# Designing a minibinder for a bacterial dinitrogenase iron-molybdenum cofactor biosynthesis domain-containing protein

Target sequence: MNKSPTSLISHISWGRMEVTNNGETYQFKDCKVWPGGAKEWDWRLTGTRHQPGIQPADIEEILAQGIEFIVLSRGMQLMLQTCPETEELLRQSGIEYYIGHTKLAVDLFNSLMKQGKKVGGIFHSTC

Starting binder: SDDEAEEEIEELMEAMKKKAGDKEEIYDFLDEFDDYFEDNGGDNPREFYELMLKFFEEFVRKN

Predicted starting complex, target first:
């Protein structure tokens, strides 16, 4: 069951992420990713800040893809938090999740995608 | 190289955290930096470091 995943994080460094799907590579500072899709994550649209962190509104689009697992990155220096409301939403939805350092979130995301899991992710490539 | 820039960024973040004194103060700077980088920054670690260094120098000046 290792058909080609439709979205992989092909690069992660401070201030830059690359997502590759269907042979096309896209660059972001911050992004939302799911099987077959990726888009820019613009904190200004929801008013997200490092504290208190990722809001329910930030992940709704990803959850709508019907994922079974989501990774939430904390940034490259763990400065990004996750709002308590966001974790409660995930627990109530029965979706498994990981919150951690961006590089670890990327590794887990790619591993799950390669296993054929429906995994989503929200990534912050800076602080 | 990208590896060198990332090491410098990590060292700068460590210094900034130590200088913060108050955790809330550092969050304000990081939010301002991210907004600035979004509008003005490049897409590689060297450019990120250069902008971050400017912000860190301002942060230290206030302490």
């Amino acid at each position: 069951m290792n058909k080609s995943p439709t979205s992989l994080i092909s690069h992660i460094s401070w201030g830059r992420m690359e997502v590759t799907n269907n042979g096309e590579t896209y660059q972001f500072k911050d992004c939302k990713v799911w099987p077959g899709g990726a888009k820019e994550w613009d904190w200004r649209l929801t008013g997200t800040r490092h504290q208190p962190g990722i809001q329910p509104a930030d992940i709704e689009e990803i959850l709508a893809q019907g994922i079974e697992f989501i990774v939430l990155s904390r940034g490259m220096q763990l400065m990004l938090q996750t709002c308590p409301e966001t974790e409660e939403l995930l627990r109530q939805s029965g979706i498994e999740y990981y919150i951690g350092h961006t590089k670890l979130a990327v590794d887990l995301f790619n591993s799950l995608m390669k296993q054929g899991k429906k995994v989503g992710g929200i990534f912050h490539s800076t602080c | 190289s990208d590896d060198e820039a990332e090491e410098e960024i990590e060292e700068l973040m460590e210094a900034m955290k130590k200088k913060a004194g108050d955790k809330e103060e550092i969050y304000d700077f990081l939010d301002e930096f991210d907004d600035y980088f979004e509008d003005n920054g490049g897409d590689n670690p060297r450019e990120f470091y250069e902008l971050m260094l400017k912000f860190f120098e301002e942060f230290v000046r206030k302490n």

Every structure and binding effect here is inferred by computation, not observed in an experiment.

## Around the target's Q77 and W14

Round 1 tries K17R/Y27L. K17 hydrogen-bonds to the target's Q77, while Y27 lies against its H50, Q51 and M79 and hydrogen-bonds to Q81. Predicted binding is sharply reduced, with no reliable placement of the binder. Leucine lacks tyrosine's ring and hydroxyl, a plausible cause, though R17 may contribute.

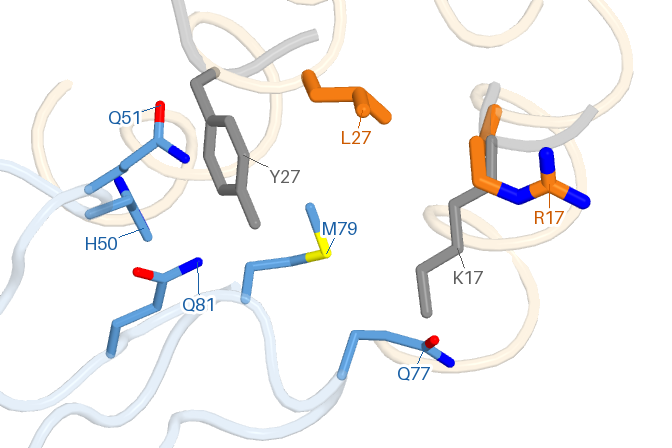
K17R/Y27L overlaid on the earlier pose near target H50, Q77 and Q81, with old side chains gray, new ones orange and target residues blue. Here and below, any dashes link polar atoms that lie close in one sampled model; the text counts only contacts that most of the models share.

Round 2 makes K17A/D39Q/F48T, changing the partners of target Q77 (K17), R44 (D39, a salt bridge) and W14 and T126 (F48). The predicted effect is negative. A17 loses contact, Q39 only grazes R44, and T48 keeps W14 but not T126. Any of these losses could matter.

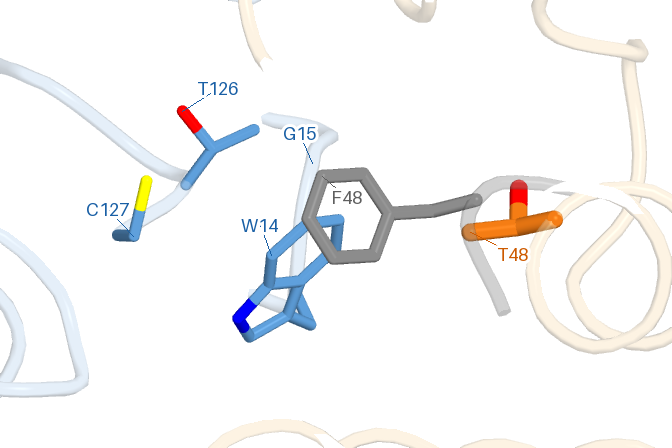
F48T beside target W14, T126 and C127.

In round 3, M13L/D43S, the first helix's M13 starts against target W14, Q77 and C127, and the loop's D43 against R16. The modelled interface deteriorates. L13 reaches only Q77, while S43 keeps a backbone hydrogen bond to R16. Binder E10 also loses its hydrogen bonds, so the cost may be spread out.

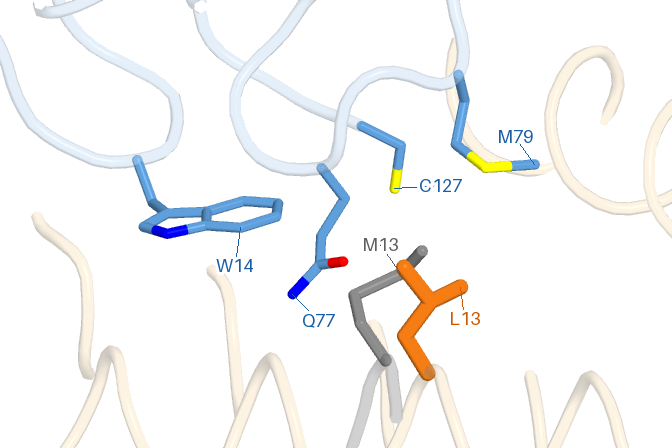
M13L among target W14, Q77 and C127.

## The second helix and the target's K29

Round 4 combines Y27Q/D34V/E38R/D43Y. Besides Y27 by target H50 and D43 by R16, it alters two residues salt-bridged to target K29: E38, and D34, which also hydrogen-bonds to H50 and T126. This is expected to hurt badly, and no dependable complex emerges. Removing both acids and putting arginine near a lysine probably spoils the charge match.

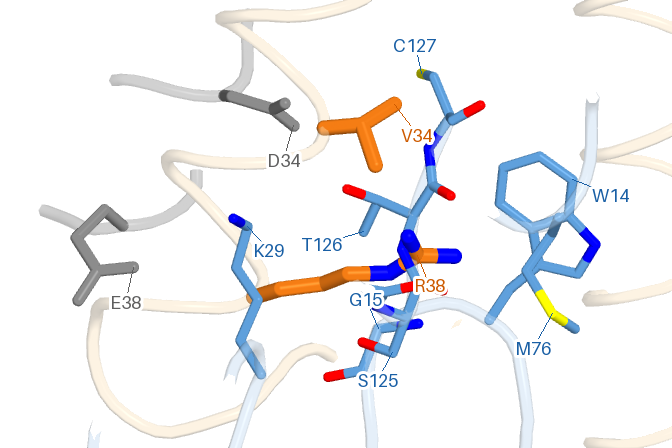
D34V/E38R superimposed on the earlier pose near target K29 and T126.

Round 5 tests E10K/K17R/D34E/E38D. E10 hydrogen-bonds to target W14 and Q77, K17 to Q77, and both acids pair with K29. The predicted effect is strongly negative, leaving the binding geometry uncertain. Positions 34 and 38 stay acidic, so side-chain length may matter, or the fault may lie in the first helix.

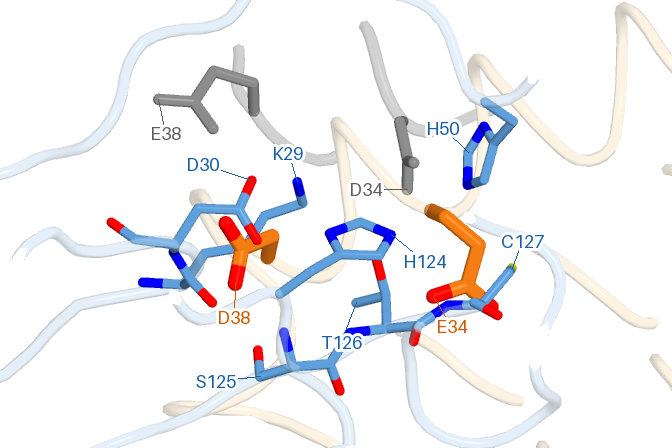
D34E/E38D placed on the earlier pose beside target K29, H50 and T126.

## From the target's W14 to H50

Round 6 introduces F33V/P45A. F33 has no lasting target contact, and P45, in the third helix, rests on target S13. Predicted binding is improved, and this becomes the running best. A45 now meets W14, while binder F37 gains target T126 and F48 gains C127, although E6 and E10 lose hydrogen bonds to W14. V33 still makes no lasting contact. The pair may let the helices settle closer, but neither replacement can be credited alone.

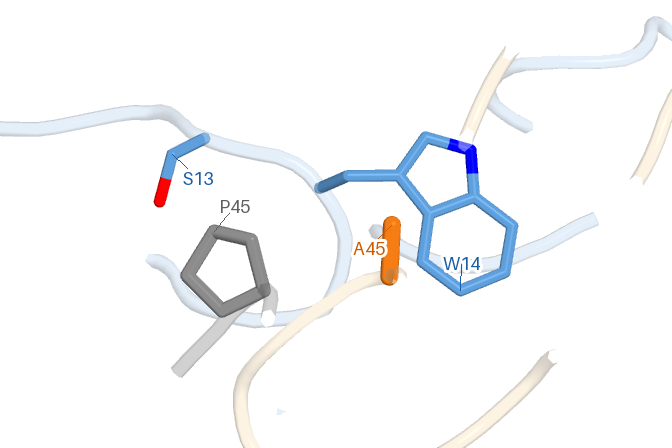
P45A next to target S13 and W14.

Round 7 applies Y27K/D34V/A45N to that design, where Y27 contacts target H50 and Q81, D34 bridges K29 and T126, and A45 touches W14. The modelled interface deteriorates severely, with no trustworthy docking. Valine cannot supply aspartate's salt bridge or hydrogen bond, though all three replacements are suspects.

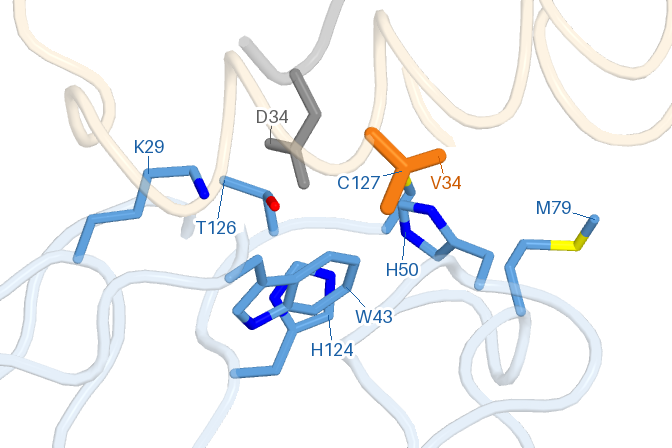
D34V overlaid on the earlier pose near target K29, H50 and T126.

Round 8 brings E6P/E10M/G42L/A45K. E6 and A45 touch target W14, while E10 brushes Q77 and G42 brushes G15. These replacements are expected to hurt considerably. M10 settles against Q77, but P6 and L42 lack lasting contacts and K45 only skims S13 and W14. A weaker hold on W14 is a likely cause, and proline may also distort the helix.

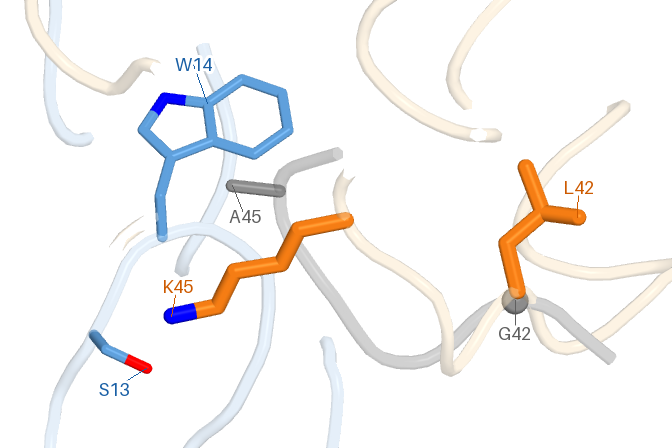
A45K/G42L near target S13 and W14, with the old binder superimposed on the new pose.

Round 9 is E10P/L30Y/D31L. E10 brushes target Q77, L30 sits against M79 and C127, and D31 both salt-bridges R49 and hydrogen-bonds to H50. Predicted binding is greatly reduced, and the model cannot place the binder with confidence. Leucine cannot make D31's polar bonds, tyrosine may crowd its spot, and proline tends to break helices.

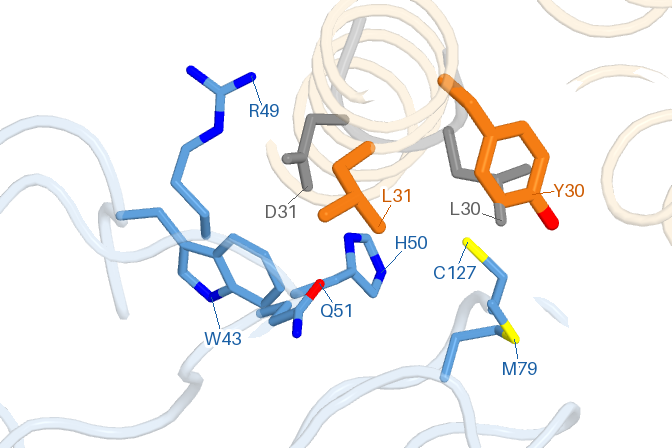
L30Y/D31L placed on the earlier pose by target R49, H50 and M79.

Round 10 tries M13I/Y27A/D43N/F48A. M13 touches target Q77 and M79; Y27 touches H50, Q51, M79 and Q81; D43 touches R16; and F48 touches W14, T126 and C127. The predicted effect is heavily negative. I13 adds C127 and N43 shifts to G15, but A27 hardly reaches the target, A48 retains only W14, and binder F37 loses its contacts. Removing two aromatic rings probably leaves too little surface buried.

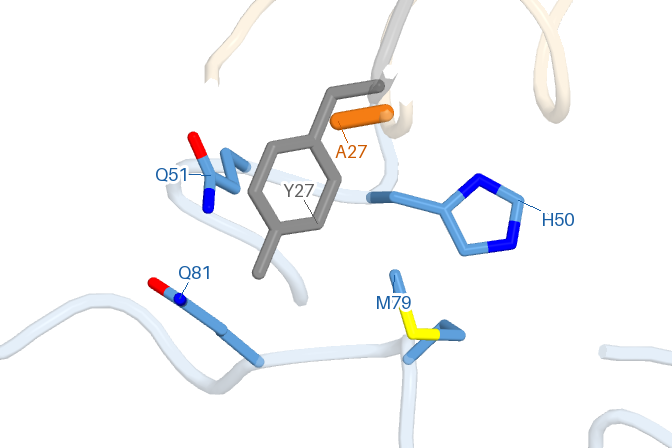
Y27A facing target H50, Q51, M79 and Q81.

## The residues flanking the target's W14

Round 11 pairs E6N/A45G, both at positions touching target W14. The modelled interface deteriorates drastically, and no convincing arrangement is found. Both new residues are shorter and less favorable in helices, which could loosen the fit around the tryptophan.

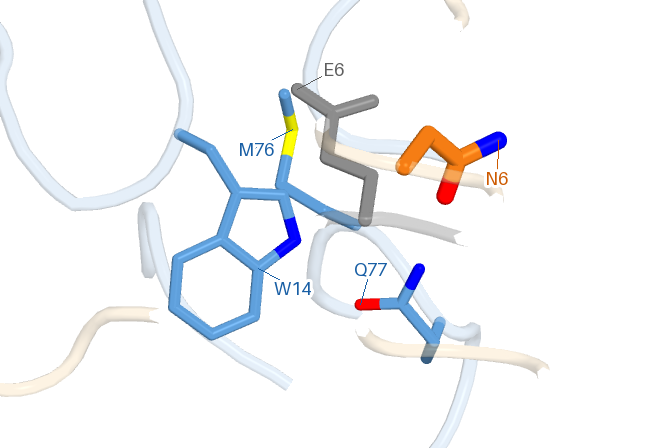
E6N overlaid on the earlier pose near target W14, M76 and Q77.

Round 12 makes E6Q/E10K/K54A. E6 leans on target W14, E10 brushes Q77, and K54 has no lasting target contact. The predicted effect is positive, giving a new running best. The new residues keep much the same contacts, and binder E38 even loses its salt bridge to target K29, so contacts do not explain the gain. Glutamine does preserve glutamate's length, and E10K, also present in round 5, is evidently tolerable here.

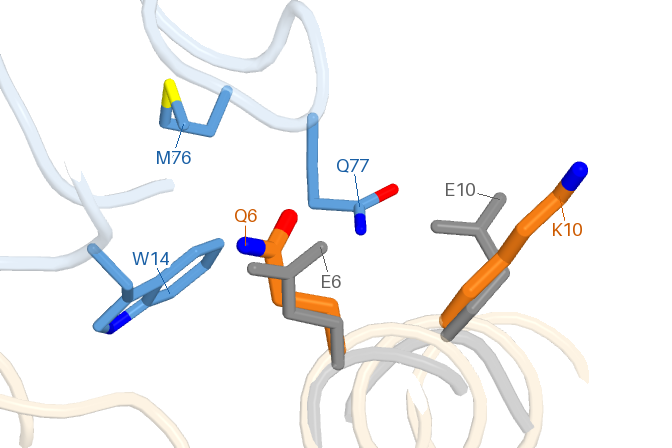
E6Q/E10K beside target W14, M76 and Q77.

## The target's M79 and its charged neighbors

Round 13 tests M13I/D34E. M13 lies against target Q77 and M79, while D34 pairs with K29, touches H50 and hydrogen-bonds to T126. Predicted binding is steeply reduced, and the binder's position becomes unreliable. Glutamate's extra carbon may push the acid past its partners, though this pair cannot separate that from the effect of I13.

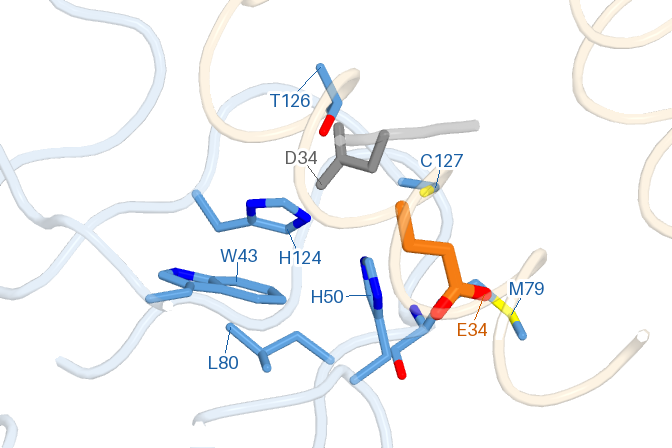
D34E superimposed on the earlier pose among target H50, T126 and C127.

Round 14 combines M13I/I26F/E38D/D39R. M13 touches target Q77 and M79, I26 now has no lasting contact, E38 lies against K29 near the acidic D30 and E40, and D39 salt-bridges R44. The set is expected to help and becomes the running best. I13 keeps methionine's contacts, F26 reaches M79, and D38 moves clear of target D30 and takes over the bridge to R44. Added hydrophobic contact and a better placed acid may outweigh having R39 near the like-charged R44. Since M13I is accepted here, D34E looks the likelier culprit in round 13.

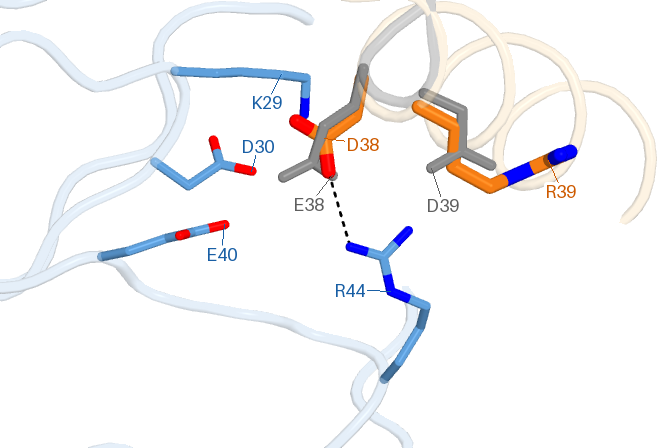
E38D/D39R near target K29, D30, E40 and R44.

## The target's R49, H50 and W14

Round 15 introduces K23R/E24Q/L30M/D31H. K23 has no lasting contact, E24 grazes target R49, L30 touches H50, M79 and C127, and D31 bonds to R49 and H50. The modelled interface deteriorates. R23 stays out of contact, Q24 skims Q51, and M30 loses H50. H31 touches target W43 and hydrogen-bonds to R49, but gives up the salt bridge and both bonds to H50, which probably contributes to the decline.

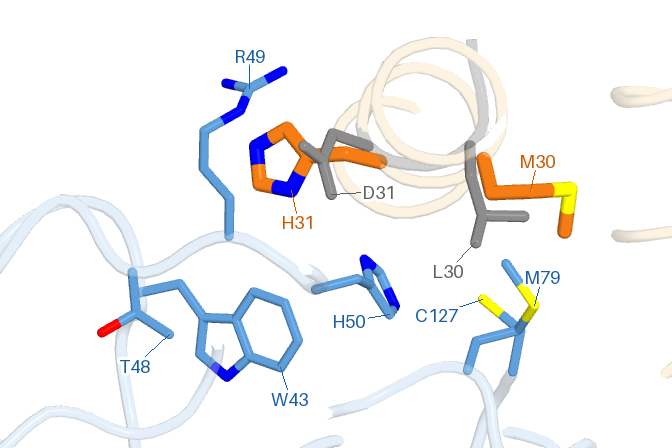
L30M/D31H beside target W43, R49, H50 and M79.

Round 16 tries K17L/D31P/D43S/A45V. K17 now rests on target M79, D31 holds R49 and H50, D43 salt-bridges R16, and A45 meets W14. This is expected to hurt a great deal, with no credible complex predicted. Two salt-bridging acids disappear and proline enters the second helix, and either could be responsible.

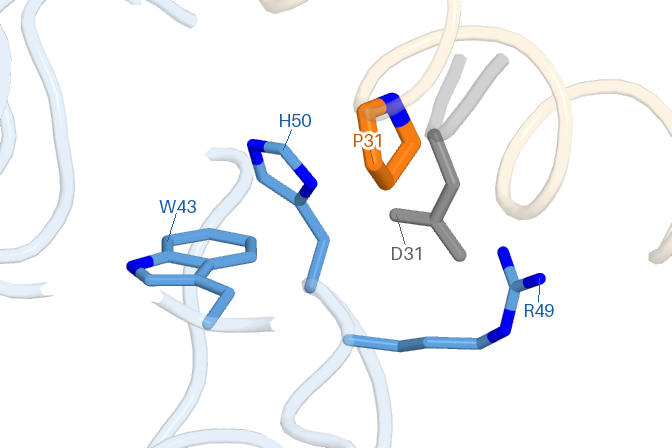
D31P next to target W43, R49 and H50.

Round 17 makes Q6D/R39M, where Q6 touches target W14 and R39 sits near R44. The predicted effect is strongly negative, and the docking is uncertain. Methionine should relieve repulsion from R44, so suspicion falls on D6, which, like the earlier asparagine, may be too short to cover W14.

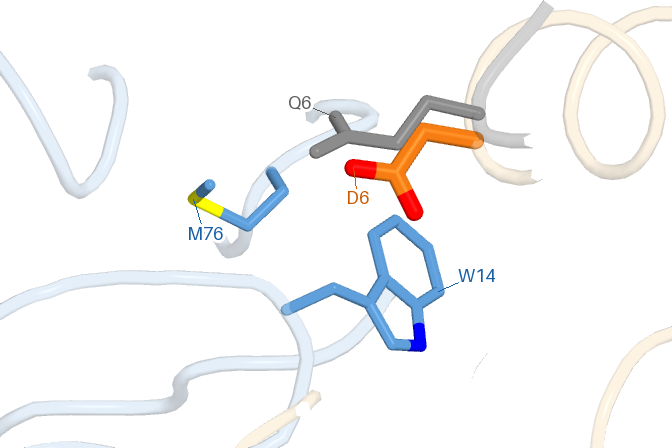
Q6D overlaid on the earlier pose near target W14 and M76.

## The whole interface

The best design is that of round 14, carrying F33V/P45A, E6Q/E10K/K54A and M13I/I26F/E38D/D39R. Its predicted binding is much improved over the start, and its modelled interface is confident.

Final binder: SDDEAQEEIKELIEAMKKKAGDKEEFYDFLDEVDDYFDRNGGDNAREFYELMLAFFEEFVRKN

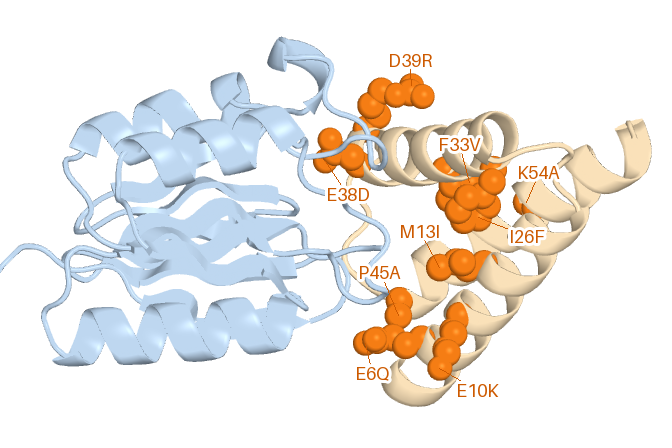
The final complex, with the target pale blue, the binder pale orange and side chains that differ from the start as orange spheres.

Because replacements always came in groups, preferences at single positions are inferences. The predictions favor short acids along the binder's second helix: D31 for target R49 and H50, D34 for K29 and T126, and D38, alongside D35, for R44. The loop's D43 pairs with target R16. Even glutamate appears a poor substitute at position 34.

They also favor hydrophobic cover for target M79 from I13, F26 and L30, with K17 alongside, and tyrosine at position 27 to lie against target H50 and Q51 while hydrogen-bonding to Q81. F37 and F48 provide rings against target T126. Target W14 is best surrounded by I9, F48, a side chain of glutamine's length at position 6 and alanine at position 45.

The modelled results argue against stripping the rings from positions 27 and 48, neutralizing D31 or D34, shortening position 6, swapping A45 for glycine or something bulkier, and putting proline within the first two helices.